# Reshaping a nanobody's loops against an S4 domain protein

The starting design is a 114-residue nanobody, modelled against a largely loop-built surface of an S4 domain protein from Eubacteriales. None of these binders has been made or tested, so the structures and binding effects are all predictions.

Target sequence: MKEVKRVFIDTDFIKLDNLLKLGGIVQTGGQAKVMIQNGEVTLNGYTCEMRNKKIKNGDKVETPNHIIEVYYK

Starting nanobody: QVQLVESGGGLVQAEGSLRLSCLVSGDLFSRRSVGWYRQAPGKQREFVARISPGGNTYYADSVRGRFTISKDNSKKTLYLQMGSLQPEDTAVYYCRLYGPDSYWGQGTQVTVSS

This is the structural model for those sequences.
């Protein structure tokens, strides 16, 4: 069962690579880039290979070991 | 459970063509990137091509211009059209369903004779 992390943002969106860093999934942008571009990340069930994808309120991002749920403050 | 089954491999002469297929069970096919890898004897498995859910395609430099990846969501089938084949294309070809939990087929042998 994957760990669920809830991330709250006070902007209109957060870029996918920044979300993975903010959520503690990876330590660096380079690590985020590798994970995303290797096709290991889904956004709302769809594989997303775009590190600059805009993630918004209600989006669900899944990685190998975590699920990230994004909410507006 | 997701299963991937490759077919279409075989022996072909240099400069020949071959079409590989990969049938993917389950409901994830249209939502995931899918692609092809290959492994030649004594070498590591390497990326060949992939196609995103939105239809964008990506190719390794060694196959660009010679191979064409495509898919048919209604048939849950991934294809690789291989043209201008050379002996160095000899490998076991694997299909992959991308995602947090990647799935792989068992592979199909392609042998290109000179």
């Amino acid at each position: 069962m994957k760990e669920v992390k809830r991330v709250f943002i006070d902007t209109d969106f957060i870029k996918l690579d920044n979300l993975l860093k903010l959520g503690g999934i990876v330590q660096t942008g380079g690590q985020a880039k590798v994970m995303i571009q290797n096709g290991e990340v889904t956004l709302n069930g769809y594989t997303c290979e775009m590190r600059n994808k805009k993630i918004k309120n209600g989006d669900k991002v899944e990685t190998p070991n975590h699920i990230i749920e994004v909410y507006y403050k | 459970q997701v299963q991937l089954v490759e077919s279409g491999g075989g022996l072909v002469q240099a400069e020949g063509s071959l079409r590989l297929s990969c049938l993917v069970s389950g409901d994830l096919f249209s939502r995931r990137s899918v692609g092809w890898y290959r492994q030649a004897p004594g070498k590591q498995r390497e990326f060949v091509a992939r196609i995103s859910p939105g239809g964008n395609t990506y190719y390794a430099d060694s196959v660009r211009g010679r191979f064409t990846i495509s898919k048919d969501n209604s048939k849950k089938t991934l294809y690789l059209q291989m043209g201008s084949l050379q002996p160095e294309d000899t490998a076991v070809y694997y299909c992959r369903l991308y995602g947090p939990d990647s799935y792989w087929g068992q592979g199909t042998q392609v042998t290109v004779s000179s």

Numbering runs sequentially along each chain and follows no antibody scheme.

All three binding loops take part. In CDR1, Arg31 rests on target Tyr46 and forms a backbone-to-backbone hydrogen bond with target Thr47. Arg32 lies against target Thr42, and Ser33 hydrogen-bonds to target Thr47 and Glu49. In CDR2, Arg50 forms a salt bridge with that glutamate.

In CDR3, Arg96 bonds to the backbone of target Asn38, Tyr98 covers target Asn38 and Gly39, and Gly99 pairs backbones with target Gly39. Pro100 sits against target Glu40, Thr42, Glu62 and Thr63.

## 1. Positions 50, 98 and 99

Q: What happens with tyrosine in place of Arg50, threonine in place of Tyr98 and serine in place of Gly99?

A: The variant scores far below the start and has no reliable pose. Tyrosine cannot keep the salt bridge to target Glu49, and serine may strain the backbone bond to target Gly39, but the effects cannot be separated.

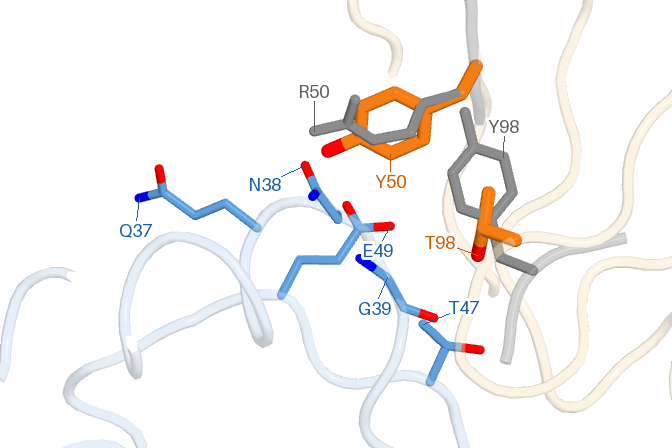
Tyr50 and Thr98 on the earlier pose near target Asn38, Gly39 and Glu49, with old side chains gray, new ones orange and target residues blue. Each close-up shows one of several predicted models, with close polar atoms joined by dashes; a bond that most other predictions lack is treated as absent in the text.

## 2. Positions 31, 32 and 33

Q: What about isoleucine in place of Arg31, tyrosine in place of Arg32 and aspartate in place of Ser33?

A: Binding is far less likely, by the model, and the placement is uncertain. CDR1 loses two positive charges and gains a negative one near target Glu49, which may repel it.

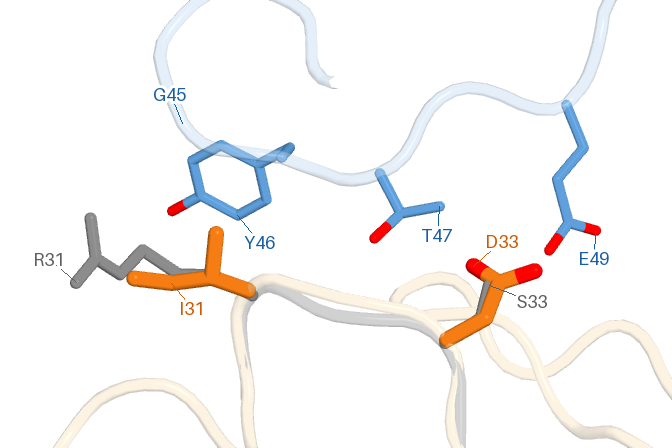
Asp33 and Ile31 on the earlier pose, beside target Tyr46, Thr47 and Glu49.

## 3. Positions 53 and 98

Q: How do serine in place of Pro53 and alanine in place of Tyr98 fare?

A: They score above the start, giving a new running best. Ala98 keeps contact with target Gly39 but gives up target Asn38, so the aromatic ring seems dispensable. Ser53, in CDR2, only grazes target Tyr46. Either swap could supply the gain.

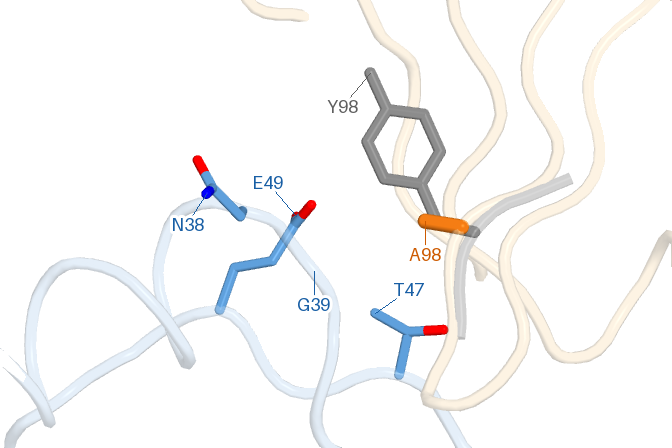
Alanine in place of Tyr98, near target Asn38 and Gly39.

## 4. Position 33

Q: What does glutamine in place of Ser33 do?

A: It scores far below the running best. Serine bonds to target Thr47 and Glu49, and the longer glutamine may not fit these surroundings, though there is no dependable pose to check.

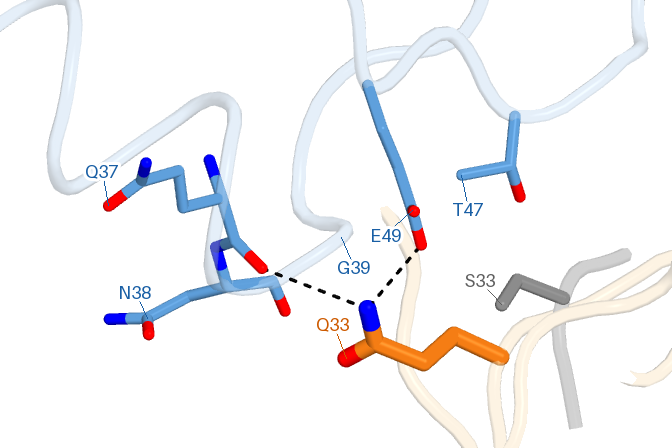
Glutamine in place of Ser33, near target Gln37, Thr47 and Glu49.

## 5. Positions 31, 96 and 98

Q: What follows from glycine in place of Arg31, alanine in place of Arg96 and methionine in place of Ala98?

A: This variant is much less likely to bind, by the model, and finds no clear placement. Removing the side chains that meet target Tyr46 and Asn38 is a plausible cause, although methionine may contribute.

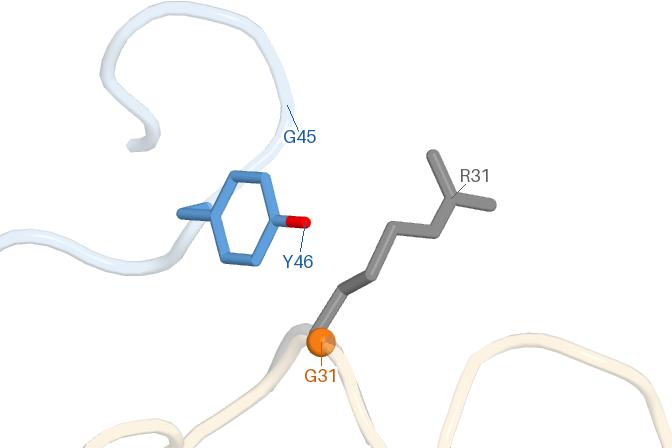
Glycine in place of Arg31 on the earlier pose, by target Gly45 and Tyr46.

## 6. Positions 33, 52 and 54

Q: What if glutamine in place of Ser33 comes with glycine in place of Ser52 and serine in place of Gly54?

A: The trio scores above the running best and is carried forward. Gln33 keeps its hold on target Thr47, and both it and Arg50 now bond to the backbone of target Gln37. Arg32 gains contact with target Thr47, while Arg50 loses its salt bridge.

Since glutamine alone fares badly in variant 4, the CDR2 swaps appear to accommodate it. Neither makes much target contact, so perhaps Gly52 frees up room.

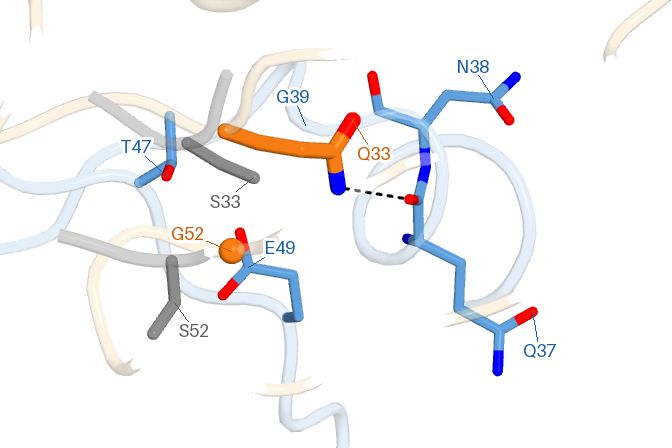
The swaps to Gln33 and Gly52, with target Gln37, Thr47 and Glu49.

## 7. Positions 32, 96 and 100

Q: How about leucine in place of Arg32, tyrosine in place of Arg96 and valine in place of Pro100?

A: The result scores far below the running best, with no trustworthy pose. It may miss Arg96's bond to target Asn38, or the rigid proline ring against target Glu62 and Thr63.

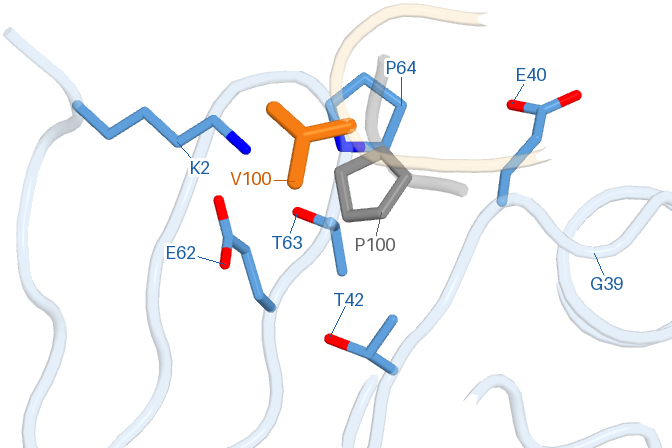
Valine in place of Pro100 on the earlier pose, near target Glu40, Thr42, Glu62 and Thr63.

## 8. Positions 31 and 56

Q: What comes of asparagine in place of Arg31 and serine in place of Asn56?

A: By the model, binding becomes far less likely. Yet Asn31 keeps the contacts with target Tyr46 and Thr47, and position 56 in CDR2 loses only a glancing touch on target Glu49. The contacts do not explain so large a drop.

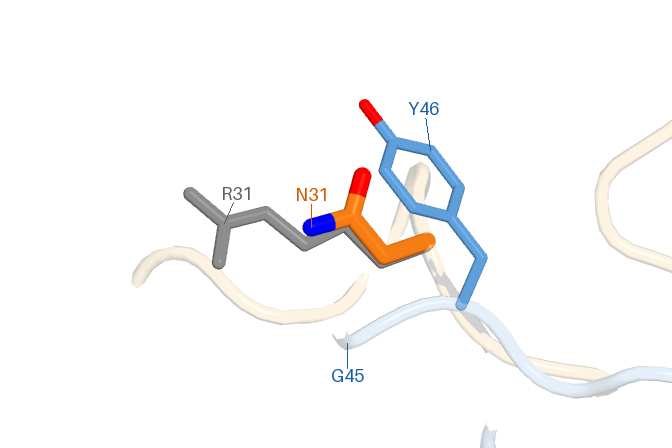
Asparagine in place of Arg31, beside target Gly45 and Tyr46.

## 9. Positions 33, 98 and 100

Q: Where do serine in place of Gln33, leucine in place of Ala98 and histidine in place of Pro100 lead?

A: They score far below the running best. His100 hydrogen-bonds to target Thr42 and Glu62, Leu98's backbone bonds to target Thr47, and Arg50's salt bridge returns. However, position 33 lets go of target Gln37 and Arg96 of target Asn38, losses that may outweigh the new bonds.

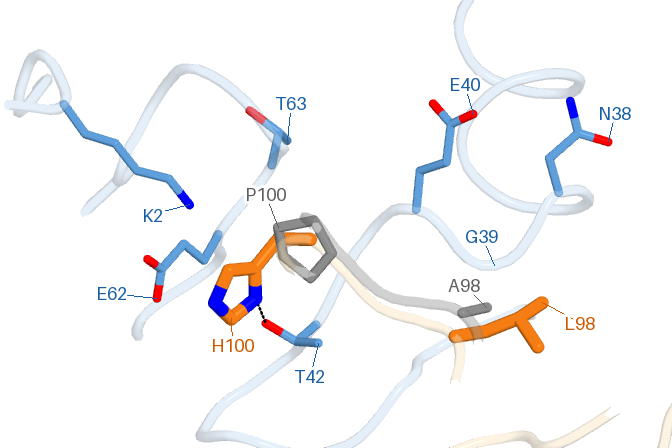
The swaps to His100 and Leu98, with target Gly39, Thr42 and Glu62.

## 10. Position 32

Q: What is the effect of histidine in place of Arg32?

A: The variant is more likely to bind, by the model, and becomes the running best. Histidine lies against target Thr42 and Thr47, just as arginine does. The contacts offer no explanation, though a compact ring may settle there more easily than a long, charged chain.

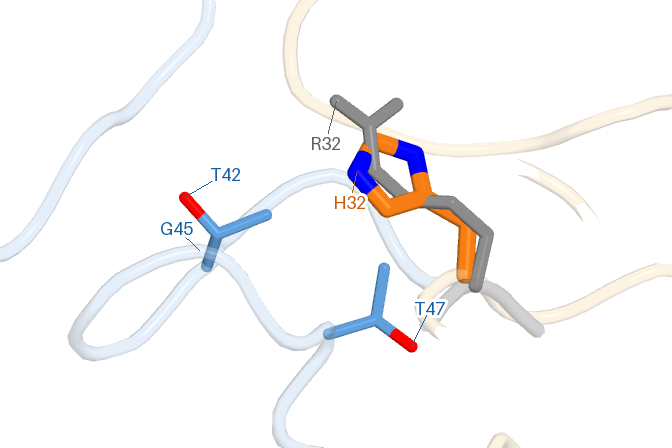
Histidine in place of Arg32, by target Thr42 and Thr47.

## 11. Positions 52, 53 and 96

Q: What about glutamine in place of Gly52, histidine in place of Ser53 and histidine in place of Arg96?

A: This set scores below the running best. Gln52 meets target Glu49, and His53 engages target Tyr46 and Thr47. In exchange, position 96 loses target Asn38, Arg50 loses target Gln37 and Gln33 stops pressing against target Thr47, apparently a poor trade.

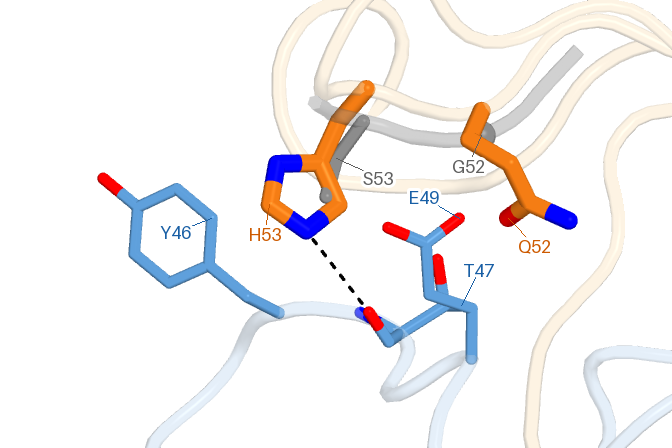
The swaps to His53 and Gln52, with target Tyr46, Thr47 and Glu49.

## 12. Positions 33 and 99

Q: How do histidine in place of Gln33 and alanine in place of Gly99 compare?

A: They score far below the running best and leave the pose unresolved. Gln33 by now reaches target Gln37, Gly39, Thr47 and Glu49, which a ring may struggle to match. Alanine could also crowd the backbone pairing with target Gly39.

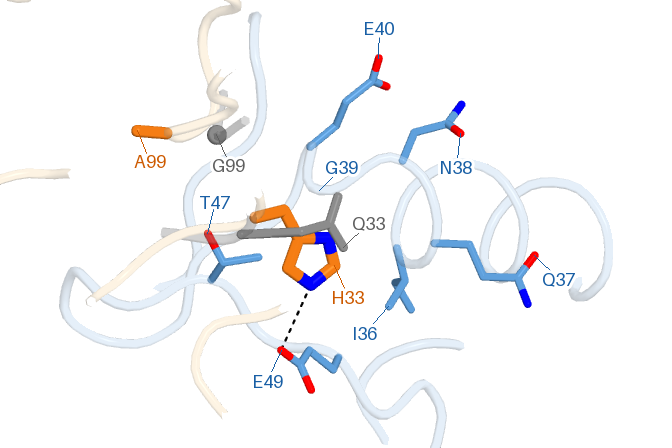
The swaps to His33 and Ala99, with target Gln37, Gly39 and Thr47.

## 13. Position 33

Q: What does serine in place of Gln33 do by itself?

A: It makes binding less likely, by the model. Serine bonds to target Thr47 and Glu49, and Arg50 regains its salt bridge, but position 33 no longer reaches target Gln37 or Gly39. In this setting, glutamine's reach seems worth more.

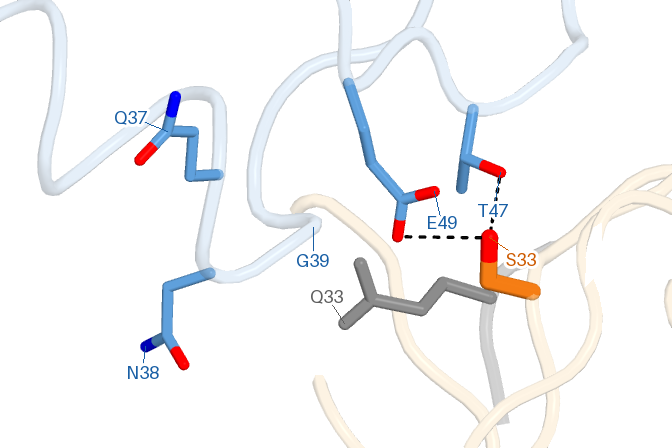
Serine in place of Gln33, near target Gln37, Gly39, Thr47 and Glu49.

## 14. Positions 33 and 100

Q: And serine in place of Gln33 together with arginine in place of Pro100?

A: The pair scores far below the running best, without a credible pose. Serine alone costs less, which suggests that the long, flexible arginine is a poor substitute for proline, even with acidic target Glu62 nearby.

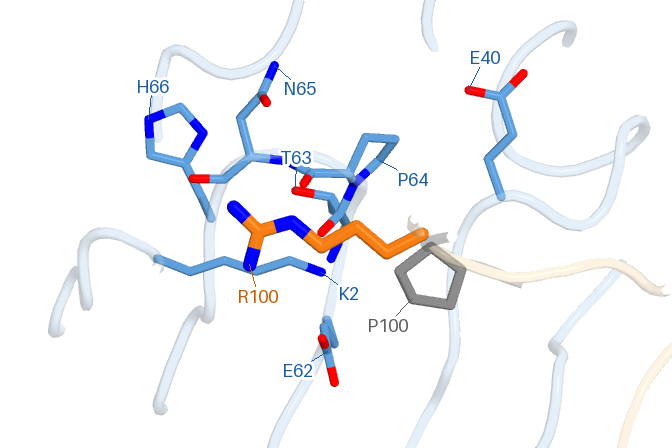
Arginine in place of Pro100 on the earlier pose, near target Glu40, Glu62 and Thr63.

## 15. Positions 50, 53 and 99

Q: What happens with asparagine in place of Arg50, tryptophan in place of Ser53 and serine in place of Gly99?

A: The model rates binding far less likely and cannot place the variant reliably. Asparagine may fall short of target Gln37, while the added bulk at 53 or 99 may crowd the interface.

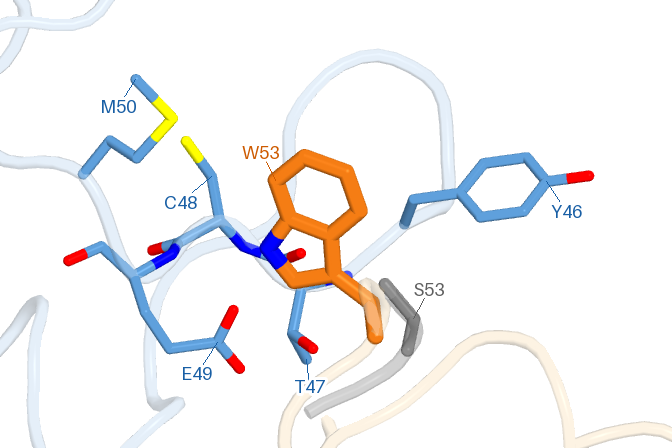
Tryptophan in place of Ser53 on the earlier pose, by target Tyr46, Thr47 and Glu49.

## 16. Positions 33 and 52

Q: How do arginine in place of Gln33 and lysine in place of Gly52 fare?

A: They score far below the running best, and no convincing pose emerges. Positive charges might seem to suit target Glu49, but two long side chains may overfill the space and repel each other near the binder's Arg50.

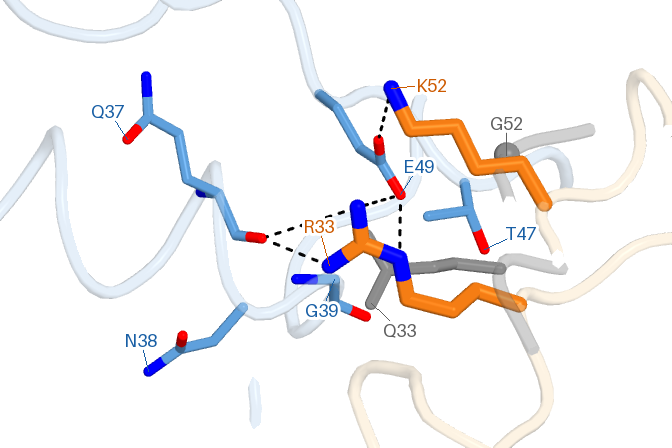
The swaps to Arg33 and Lys52, with target Gln37, Thr47 and Glu49.

## 17. Position 52

Q: What does asparagine in place of Gly52 do?

A: It scores below the running best. Asparagine rests against target Glu49 and hydrogen-bonds to it, where glycine only brushes past. Those contacts do not explain the decline, so glycine's small size or flexibility may matter more.

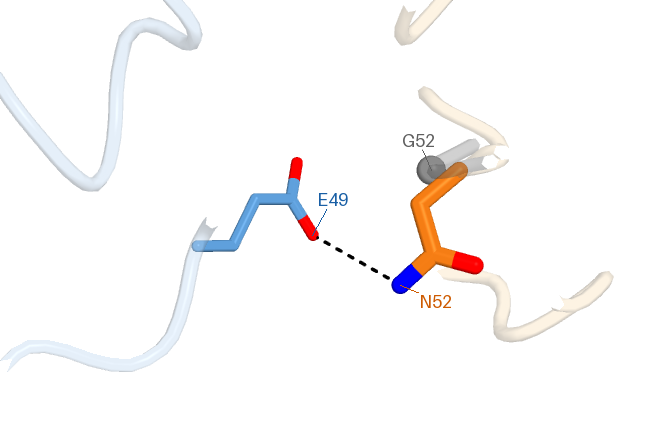
Asparagine in place of Gly52, beside target Glu49.

## The resulting design

Variant 10 is the overall best and scores far above the start. It carries the swaps to His32, Gln33, Gly52, Ser53, Ser54 and Ala98.

Final sequence: QVQLVESGGGLVQAEGSLRLSCLVSGDLFSRHQVGWYRQAPGKQREFVARIGSSGNTYYADSVRGRFTISKDNSKKTLYLQMGSLQPEDTAVYYCRLAGPDSYWGQGTQVTVSS

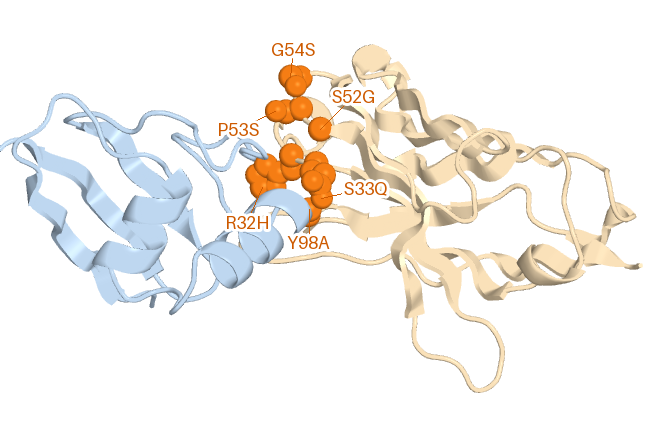
The final complex, with the target pale blue, the binder pale orange and side chains that differ from the start as orange spheres.

## What this target wants

The predictions favor a binder that hydrogen-bonds to the target's exposed backbone. Gln33 and Arg50 reach target Gln37, Arg96 reaches target Asn38, and the backbones of Gly99 and Arg31 pair with target Gly39 and Thr47, respectively.

Single swaps support histidine over arginine at binder position 32, glycine over asparagine at 52, and glutamine over serine at 33, the last only alongside Gly52 and Ser54. Combined swaps give weaker support for long arginines at 31, 50 and 96, a small alanine at 98, glycine at 99, and proline at 100 against target Thr42, Glu62 and Thr63.

The predictions disfavor variants with larger side chains at binder positions 52 or 99, a charge at 33, or replacements for Arg96 or Pro100. They also argue against gaining contact with target Glu49 at the expense of bonds to the target's backbone.